Edits to a nanobody against heat shock protein Hsp20

Target, Hsp20 from Bacteria candidate phyla: MKNDSFDNDNIDSFIDDFIGFSKVLSFRRTHLIPPADIYEVKERFIIVVEIPGMEKKDISLTVSDDILILKGEKKRKTFLENDICYYHMEIEYGPFERRFKIPSNSDIDNMEVEYKNGFLRIELPLVYKKIKKIKIE

Starting nanobody, numbered sequentially like the target: EVQLVESGGGLVQTGDSLRLSCAASGSGFIILNMAWFRQAPGKQRELVARVTATDKIDYADFAKVRFTISRDTAKQTVYLQMSSLRPEDTAVYYCAVRLRGQAYWGQGTQVTVSS

Co-folded model of the target and the binder:
């Protein structure tokens, strides 16, 4: 896609406005937006979020209707706690909230979540409508 | 590998209350689906209660009135509050989770209810 027809910054901002449900609601105070990949494989819906430096206890996941809500706070660690002189600060800290639309056929009760190596992996089994219950025996 | 450690069992009298705890550790999983099972001597292991990722709770018939399961996701701990204990509740109580199709069990905690 040519950048000349659409400014790449404008396209990203436009998509964020459509996809960033939290920017439209009262959650406009979310400052950290952890990047995510979303895909389906082997009848599982998978969300992988890059949020390094978290502890599992500080990650909150809830589902409301077909929206999965990921919340947390990436806390800056202070090892010495005394006088810190920063020469450069690019690591983003603070609260975050991501909202993901999930398929209506997701088996939310069997959601599995793993945080490893700075990646949060959310897996939802997909249930394809069975027209009939098949019972062998 | 996930590790499950039960605690809170012991010897109590009929009518007493007891709170079991199970802490999960040793894995990268944020464990949401957790269950309690029990096994009395000479009997098969049976479900007591389970809680799902959406906080849906299922109880066995014998537990519906007297037992309450709860989960603290931040502590990765599941609880079983047992009230009005009876001698037939005497069993080893096990914490269980299922992750990617594989079941993991704690070593169990003994609950003994005397008359």

All structures and binding effects here are predictions, as none of these nanobodies was made or assayed.

1. Arg100→Leu edits the starting design, the first reference. This CDR3 arginine forms salt bridges with target Glu114 and Glu123, lies near target Arg121, and hydrogen-bonds through its backbone to target Glu112. The mutant is expected to be a much weaker binder. It cannot be placed reliably, perhaps because leucine forfeits the salt bridges this reference has.

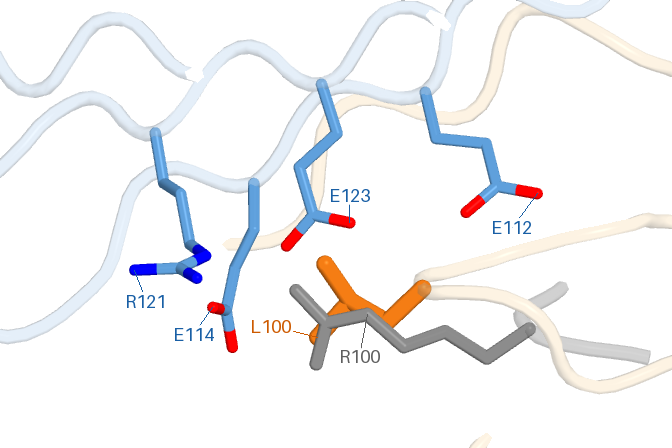
Arg100→Leu beside target Glu112, Glu114, Arg121 and Glu123, with the old side chain gray, the new one orange and target residues blue. Only one of the repeated predictions is pictured each time, with dashes for its possible hydrogen bonds; some don't hold up in repeat predictions, and the text doesn't count them.

2. Ile30→Tyr + Asn33→His + Leu99→Thr. In CDR1, Ile30 packs against target Lys56 and Val113, and Asn33 hydrogen-bonds to the target's Met111 backbone; Leu99 in CDR3 grazes target Glu112. A weaker binder is expected. Tyr30 lies against target Glu55, Lys56 and Tyr115, and His33 against target Asn110. The nanobody shifts, gaining some contacts but losing backbone hydrogen bonds at Ser27, Gly28 and Ala53, a trade that may explain the decline.

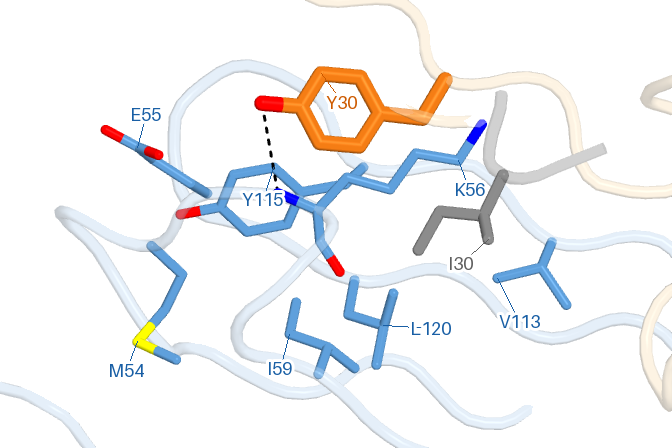
Ile30→Tyr with target Lys56, Val113, Tyr115 and their neighbours.

3. Gly28→Phe + Ala53→Leu + Arg100→Tyr. Gly28 in CDR1 pairs its backbone with target Tyr115, while Ala53 in CDR2 does so with target Asp109 and rests on target Met111. Arg100 holds its salt bridges. This combination is expected to be a far weaker binder. No dependable arrangement emerges; added bulk and lost charge are both plausible causes.

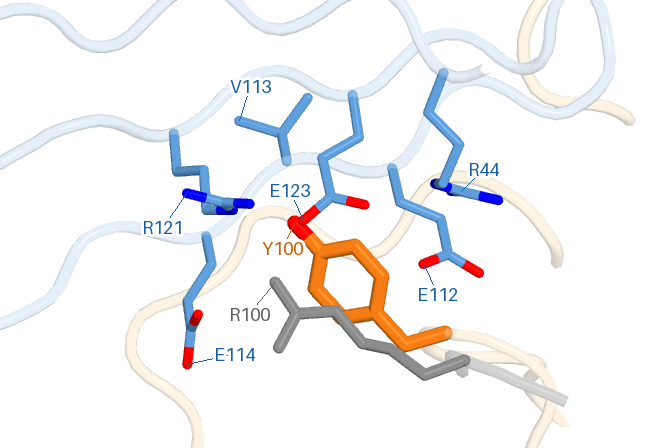
Arg100→Tyr, overlaid on the reference pose, near target Glu112, Glu114, Arg121 and Glu123.

4. Phe29→Tyr adds a hydroxyl to a CDR1 residue whose ring lies on target Glu114 and whose backbone hydrogen-bonds to target Lys56. The result is expected to be a weaker binder. Tyrosine keeps both contacts, so they do not explain the loss.

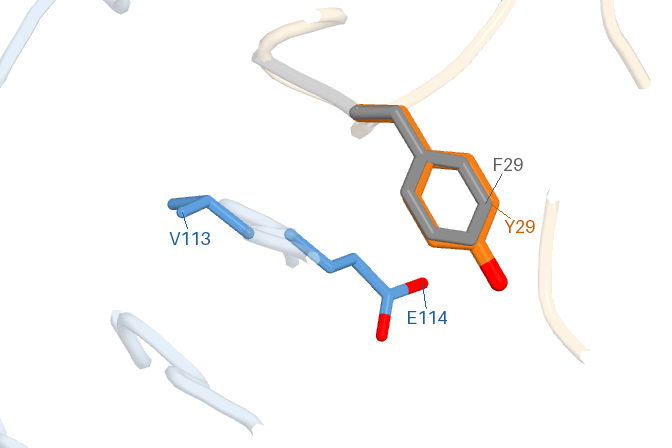
Phe29→Tyr beside target Val113 and Glu114.

5. Phe29→Tyr + Thr54→Ser + Arg100→Leu combines two earlier edits with one in CDR2, where Thr54 touches target Ile108 and hydrogen-bonds to target Asp109. The mutant is expected to be a weaker binder than the reference. Ser54 retains both contacts and Tyr29 adds target Val113, but position 100 keeps only its backbone bond and Asn33 releases target Met111. These polar losses may outweigh the extra packing.

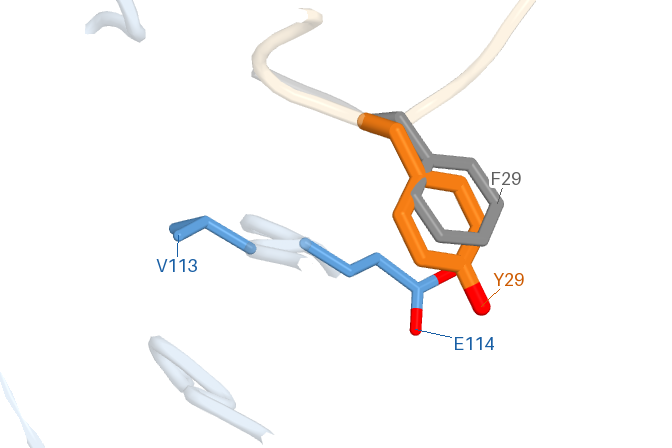
Phe29→Tyr in the triple mutant, with target Val113 and Glu114.

6. Gly28→Ser + Phe29→Tyr + Lys56→Arg. Gly28 offers only its backbone to target Tyr115, Phe29 rests on target Glu114, and the nanobody's own Lys56, in CDR2, just reaches target Asp109. This mutant is expected to be a much stronger binder and becomes the reference. Ser28 keeps the backbone pairing, hydrogen-bonds to target Glu114 and packs against target Lys116. Tyr29 spans target Glu112 to Glu114, and Arg56 forms a salt bridge with target Asp109. Asn33 and Ala53 each lose a hydrogen bond, and Arg100 its bridge to target Glu114. Since Tyr29 alone was unfavorable, the gain probably involves the new polar contacts of Ser28, Arg56 or both.

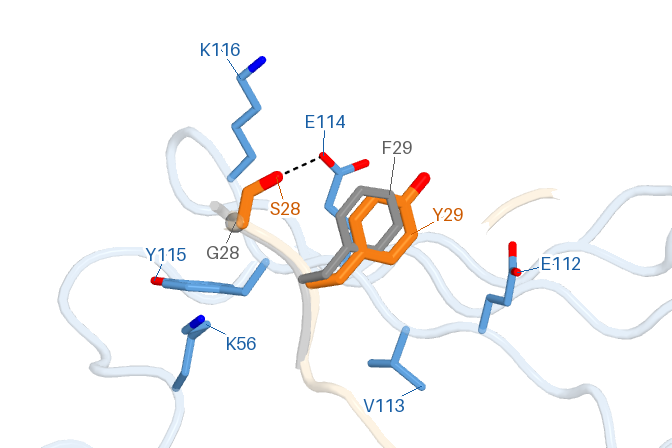
Gly28→Ser and Phe29→Tyr beside target Lys56 and the stretch from Glu112 to Lys116.

7. Leu99→Tyr replaces a side chain that only brushes target Glu112. A much weaker binder is expected. The complex has no reliable geometry, and so marginal a contact hardly accounts for that; the ring may disturb the shape of CDR3.

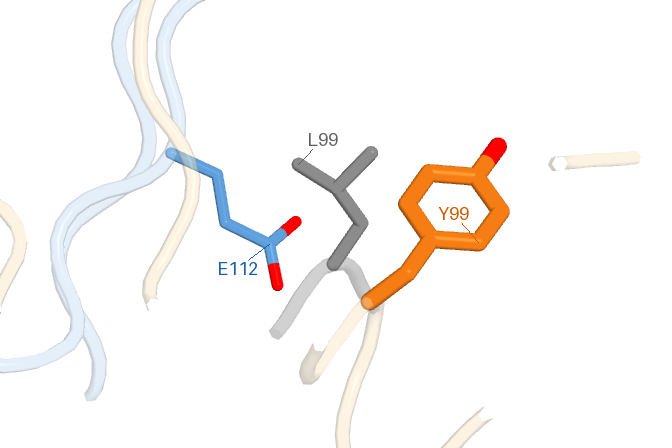
Leu99→Tyr near target Glu112.

8. Thr54→Ser, now on its own, removes a methyl group next to target Ile108 and Asp109. The mutant is expected to be a stronger binder, and the edit is carried forward in the reference. Packing and hydrogen bonding are unchanged, leaving the gain unexplained, though an unbranched side chain may fit more easily.

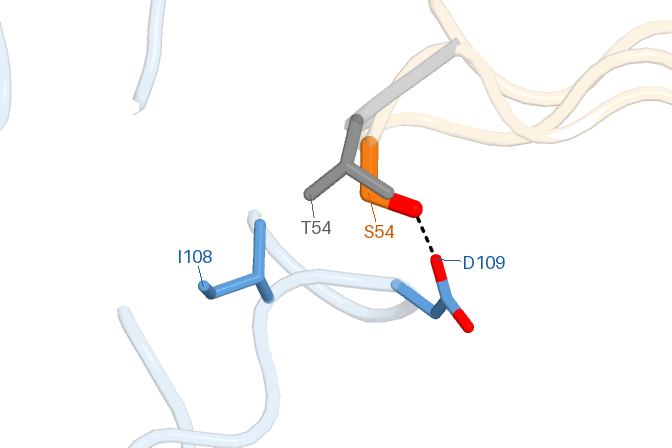
Thr54→Ser with target Ile108 and Asp109.

9. Leu32→Thr + Arg56→Tyr + Leu99→Phe. Leu32 in CDR1 lightly contacts target Met111 and Val113, Arg56 pairs with target Asp109, and Leu99 skims target Glu112. Together the edits are expected to give a far weaker binder. Its placement is uncertain. Tyr56 cannot form the salt bridge and position 99 again carries a ring, but the effects cannot be separated.

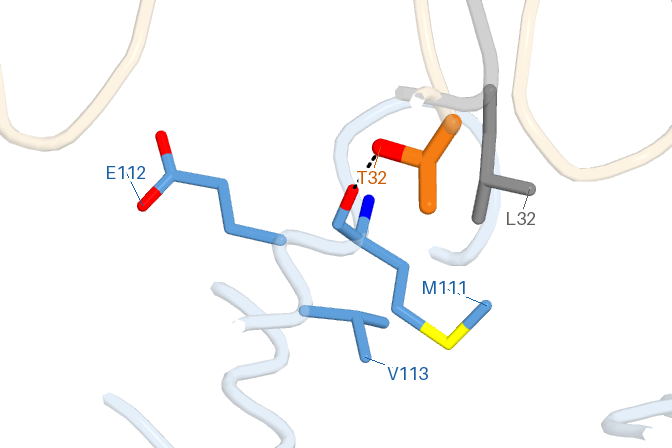
Leu32→Thr beside target Met111, Glu112 and Val113.

10. Arg100→Asn edits a residue that, in the current reference, only hydrogen-bonds through its backbone to target Glu112. The mutant is expected to be an equally good binder, near enough, and the reference keeps arginine. Asn100 preserves that bond. With the salt bridges already gone, the charge seems to matter less than in the starting design.

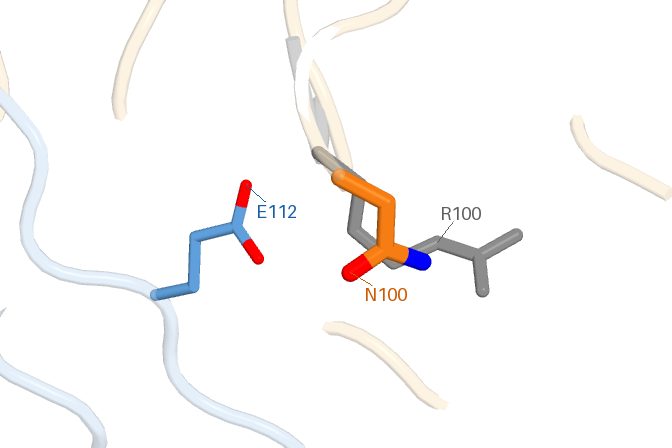
Arg100→Asn near target Glu112.

11. Ile30→Ser changes the side chain packed against target Lys56 and Val113. Here a much weaker binder is expected. The backbone bond to target Val113 survives, but the packing disappears, as does the contact of framework Ala74 with target Lys57. Regained polar contacts at Ala53 and Arg100 do not compensate, suggesting that isoleucine is a hydrophobic anchor.

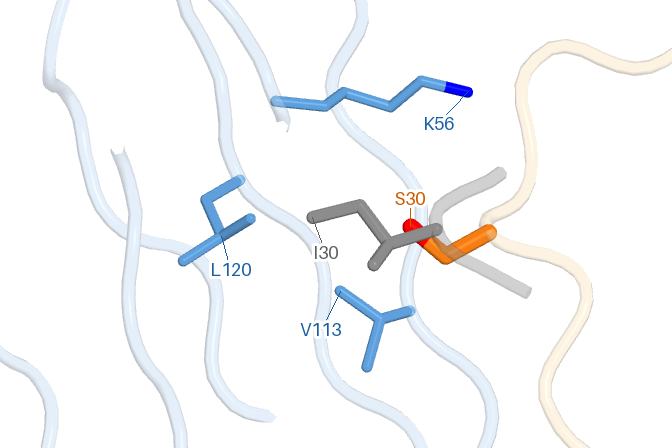
Ile30→Ser with target Lys56, Val113 and Leu120.

12. Ser27→Arg + Ala53→Pro + Ser54→Met. The backbone of Ser27 in CDR1 bonds to target Lys56, Ala53 rests on target Asp109 and Met111, and Ser54 hydrogen-bonds to target Asp109. The mutant is expected to be a far weaker binder. Arg27 and Pro53 keep the old contacts, and Met54 packs against target Val63 and Ile108. However, neither Thr52 nor position 54 now hydrogen-bonds to target Asp109, and Tyr29 leaves target Val113. Depriving the aspartate of its hydroxyl partners is a likely cost.

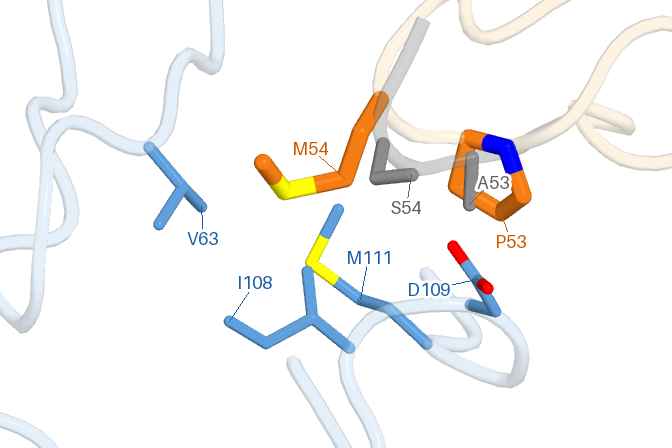
Ala53→Pro and Ser54→Met with target Val63, Ile108, Asp109 and Met111.

13. Ser28→Lys + Tyr29→Gln + Arg56→Asn. Ser28 hydrogen-bonds to target Glu114, Tyr29 covers target Val113 and Glu114, and Arg56 bridges to target Asp109. The expectation is a much weaker binder. No trustworthy complex is obtained, possibly because a hydroxyl, a ring and a salt bridge are removed at once.

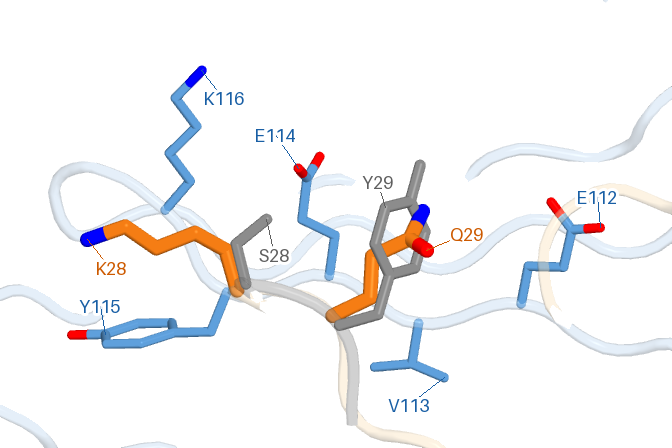
Ser28→Lys and Tyr29→Gln along target Glu112 to Lys116.

14. Ala53→Tyr + Ser54→Thr + Leu99→Phe alters two small residues lying against target Ile108, Asp109 and Met111, and the leucine near target Glu112. This mutant is expected to be a far weaker binder. Its position is unresolved. Thr54 reverses a favorable edit, and either ring may add crowding.

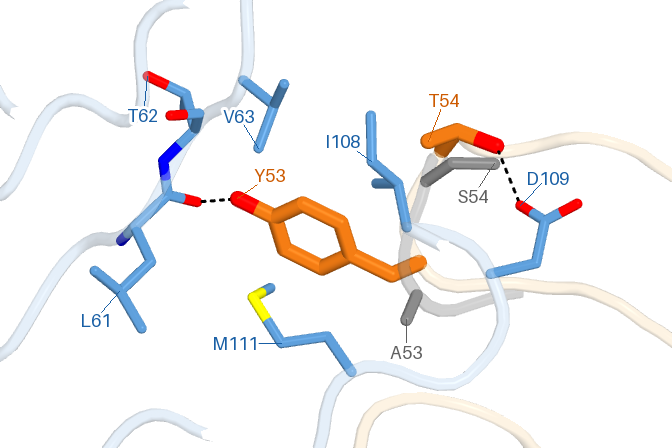
Ala53→Tyr and Ser54→Thr near target Val63, Ile108, Asp109 and Met111.

15. Thr52→Asn + Leu99→Phe + Arg100→Met. Thr52 in CDR2 packs against and hydrogen-bonds to target Asp109, while the other two border target Glu112. A much weaker binder is expected. The binding mode is undefined, as in every mutant with a ring at 99, although the other edits may contribute.

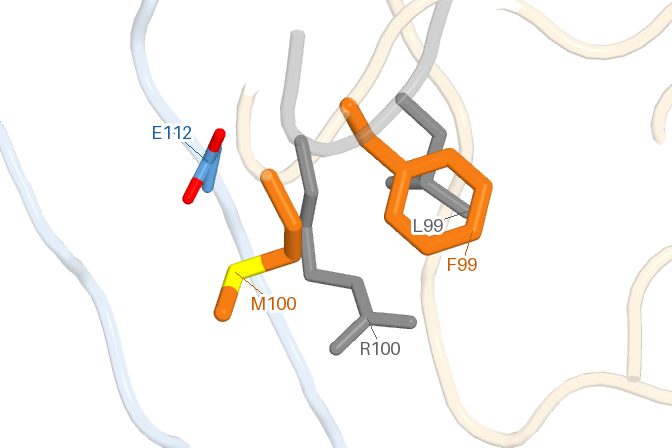
Leu99→Phe and Arg100→Met near target Glu112.

The best design is mutant 8, carrying Gly28→Ser + Phe29→Tyr + Thr54→Ser + Lys56→Arg. It has a confidently modelled interface and is expected to be a much stronger binder than the starting nanobody.

Final sequence: EVQLVESGGGLVQTGDSLRLSCAASGSSYIILNMAWFRQAPGKQRELVARVTASDRIDYADFAKVRFTISRDTAKQTVYLQMSSLRPEDTAVYYCAVRLRGQAYWGQGTQVTVSS

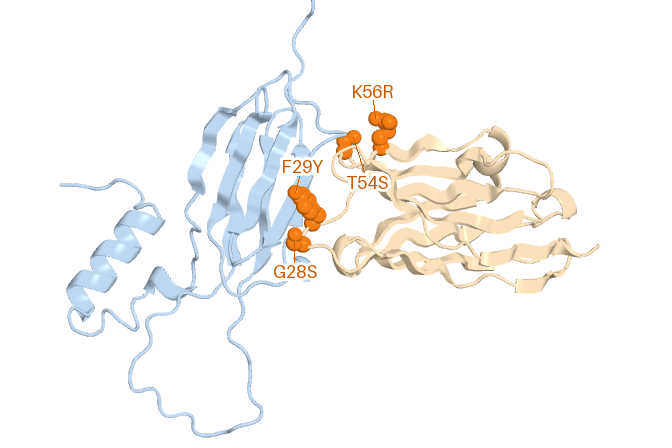
The final complex, with the target pale blue, the nanobody pale orange and side chains that differ from the start as orange spheres.

The predictions favor a binder that engages two neighbouring parts of Hsp20. Along the target strand from Val113 to Lys116, CDR1 pairs backbone to backbone through positions 28 and 30. Isoleucine at 30 supplies hydrophobic packing on target Val113 and Lys56, and a small hydroxyl side chain at 28 reaches target Glu114. Tyrosine at 29 covers the strand, but appears in an improved design only alongside Ser28 and Arg56.

At the target loop around Asp109, the predictions favor hydrogen-bond donors and positive charge in CDR2: threonine at 52, serine rather than threonine at 54, and arginine at 56, with a small alanine at 53. Position 100 tolerates asparagine once these contacts are in place. They argue against a small polar residue at 30, aromatic rings at 99 and, less certainly because those edits came in combinations, bulky residues at 28, 53 or 54.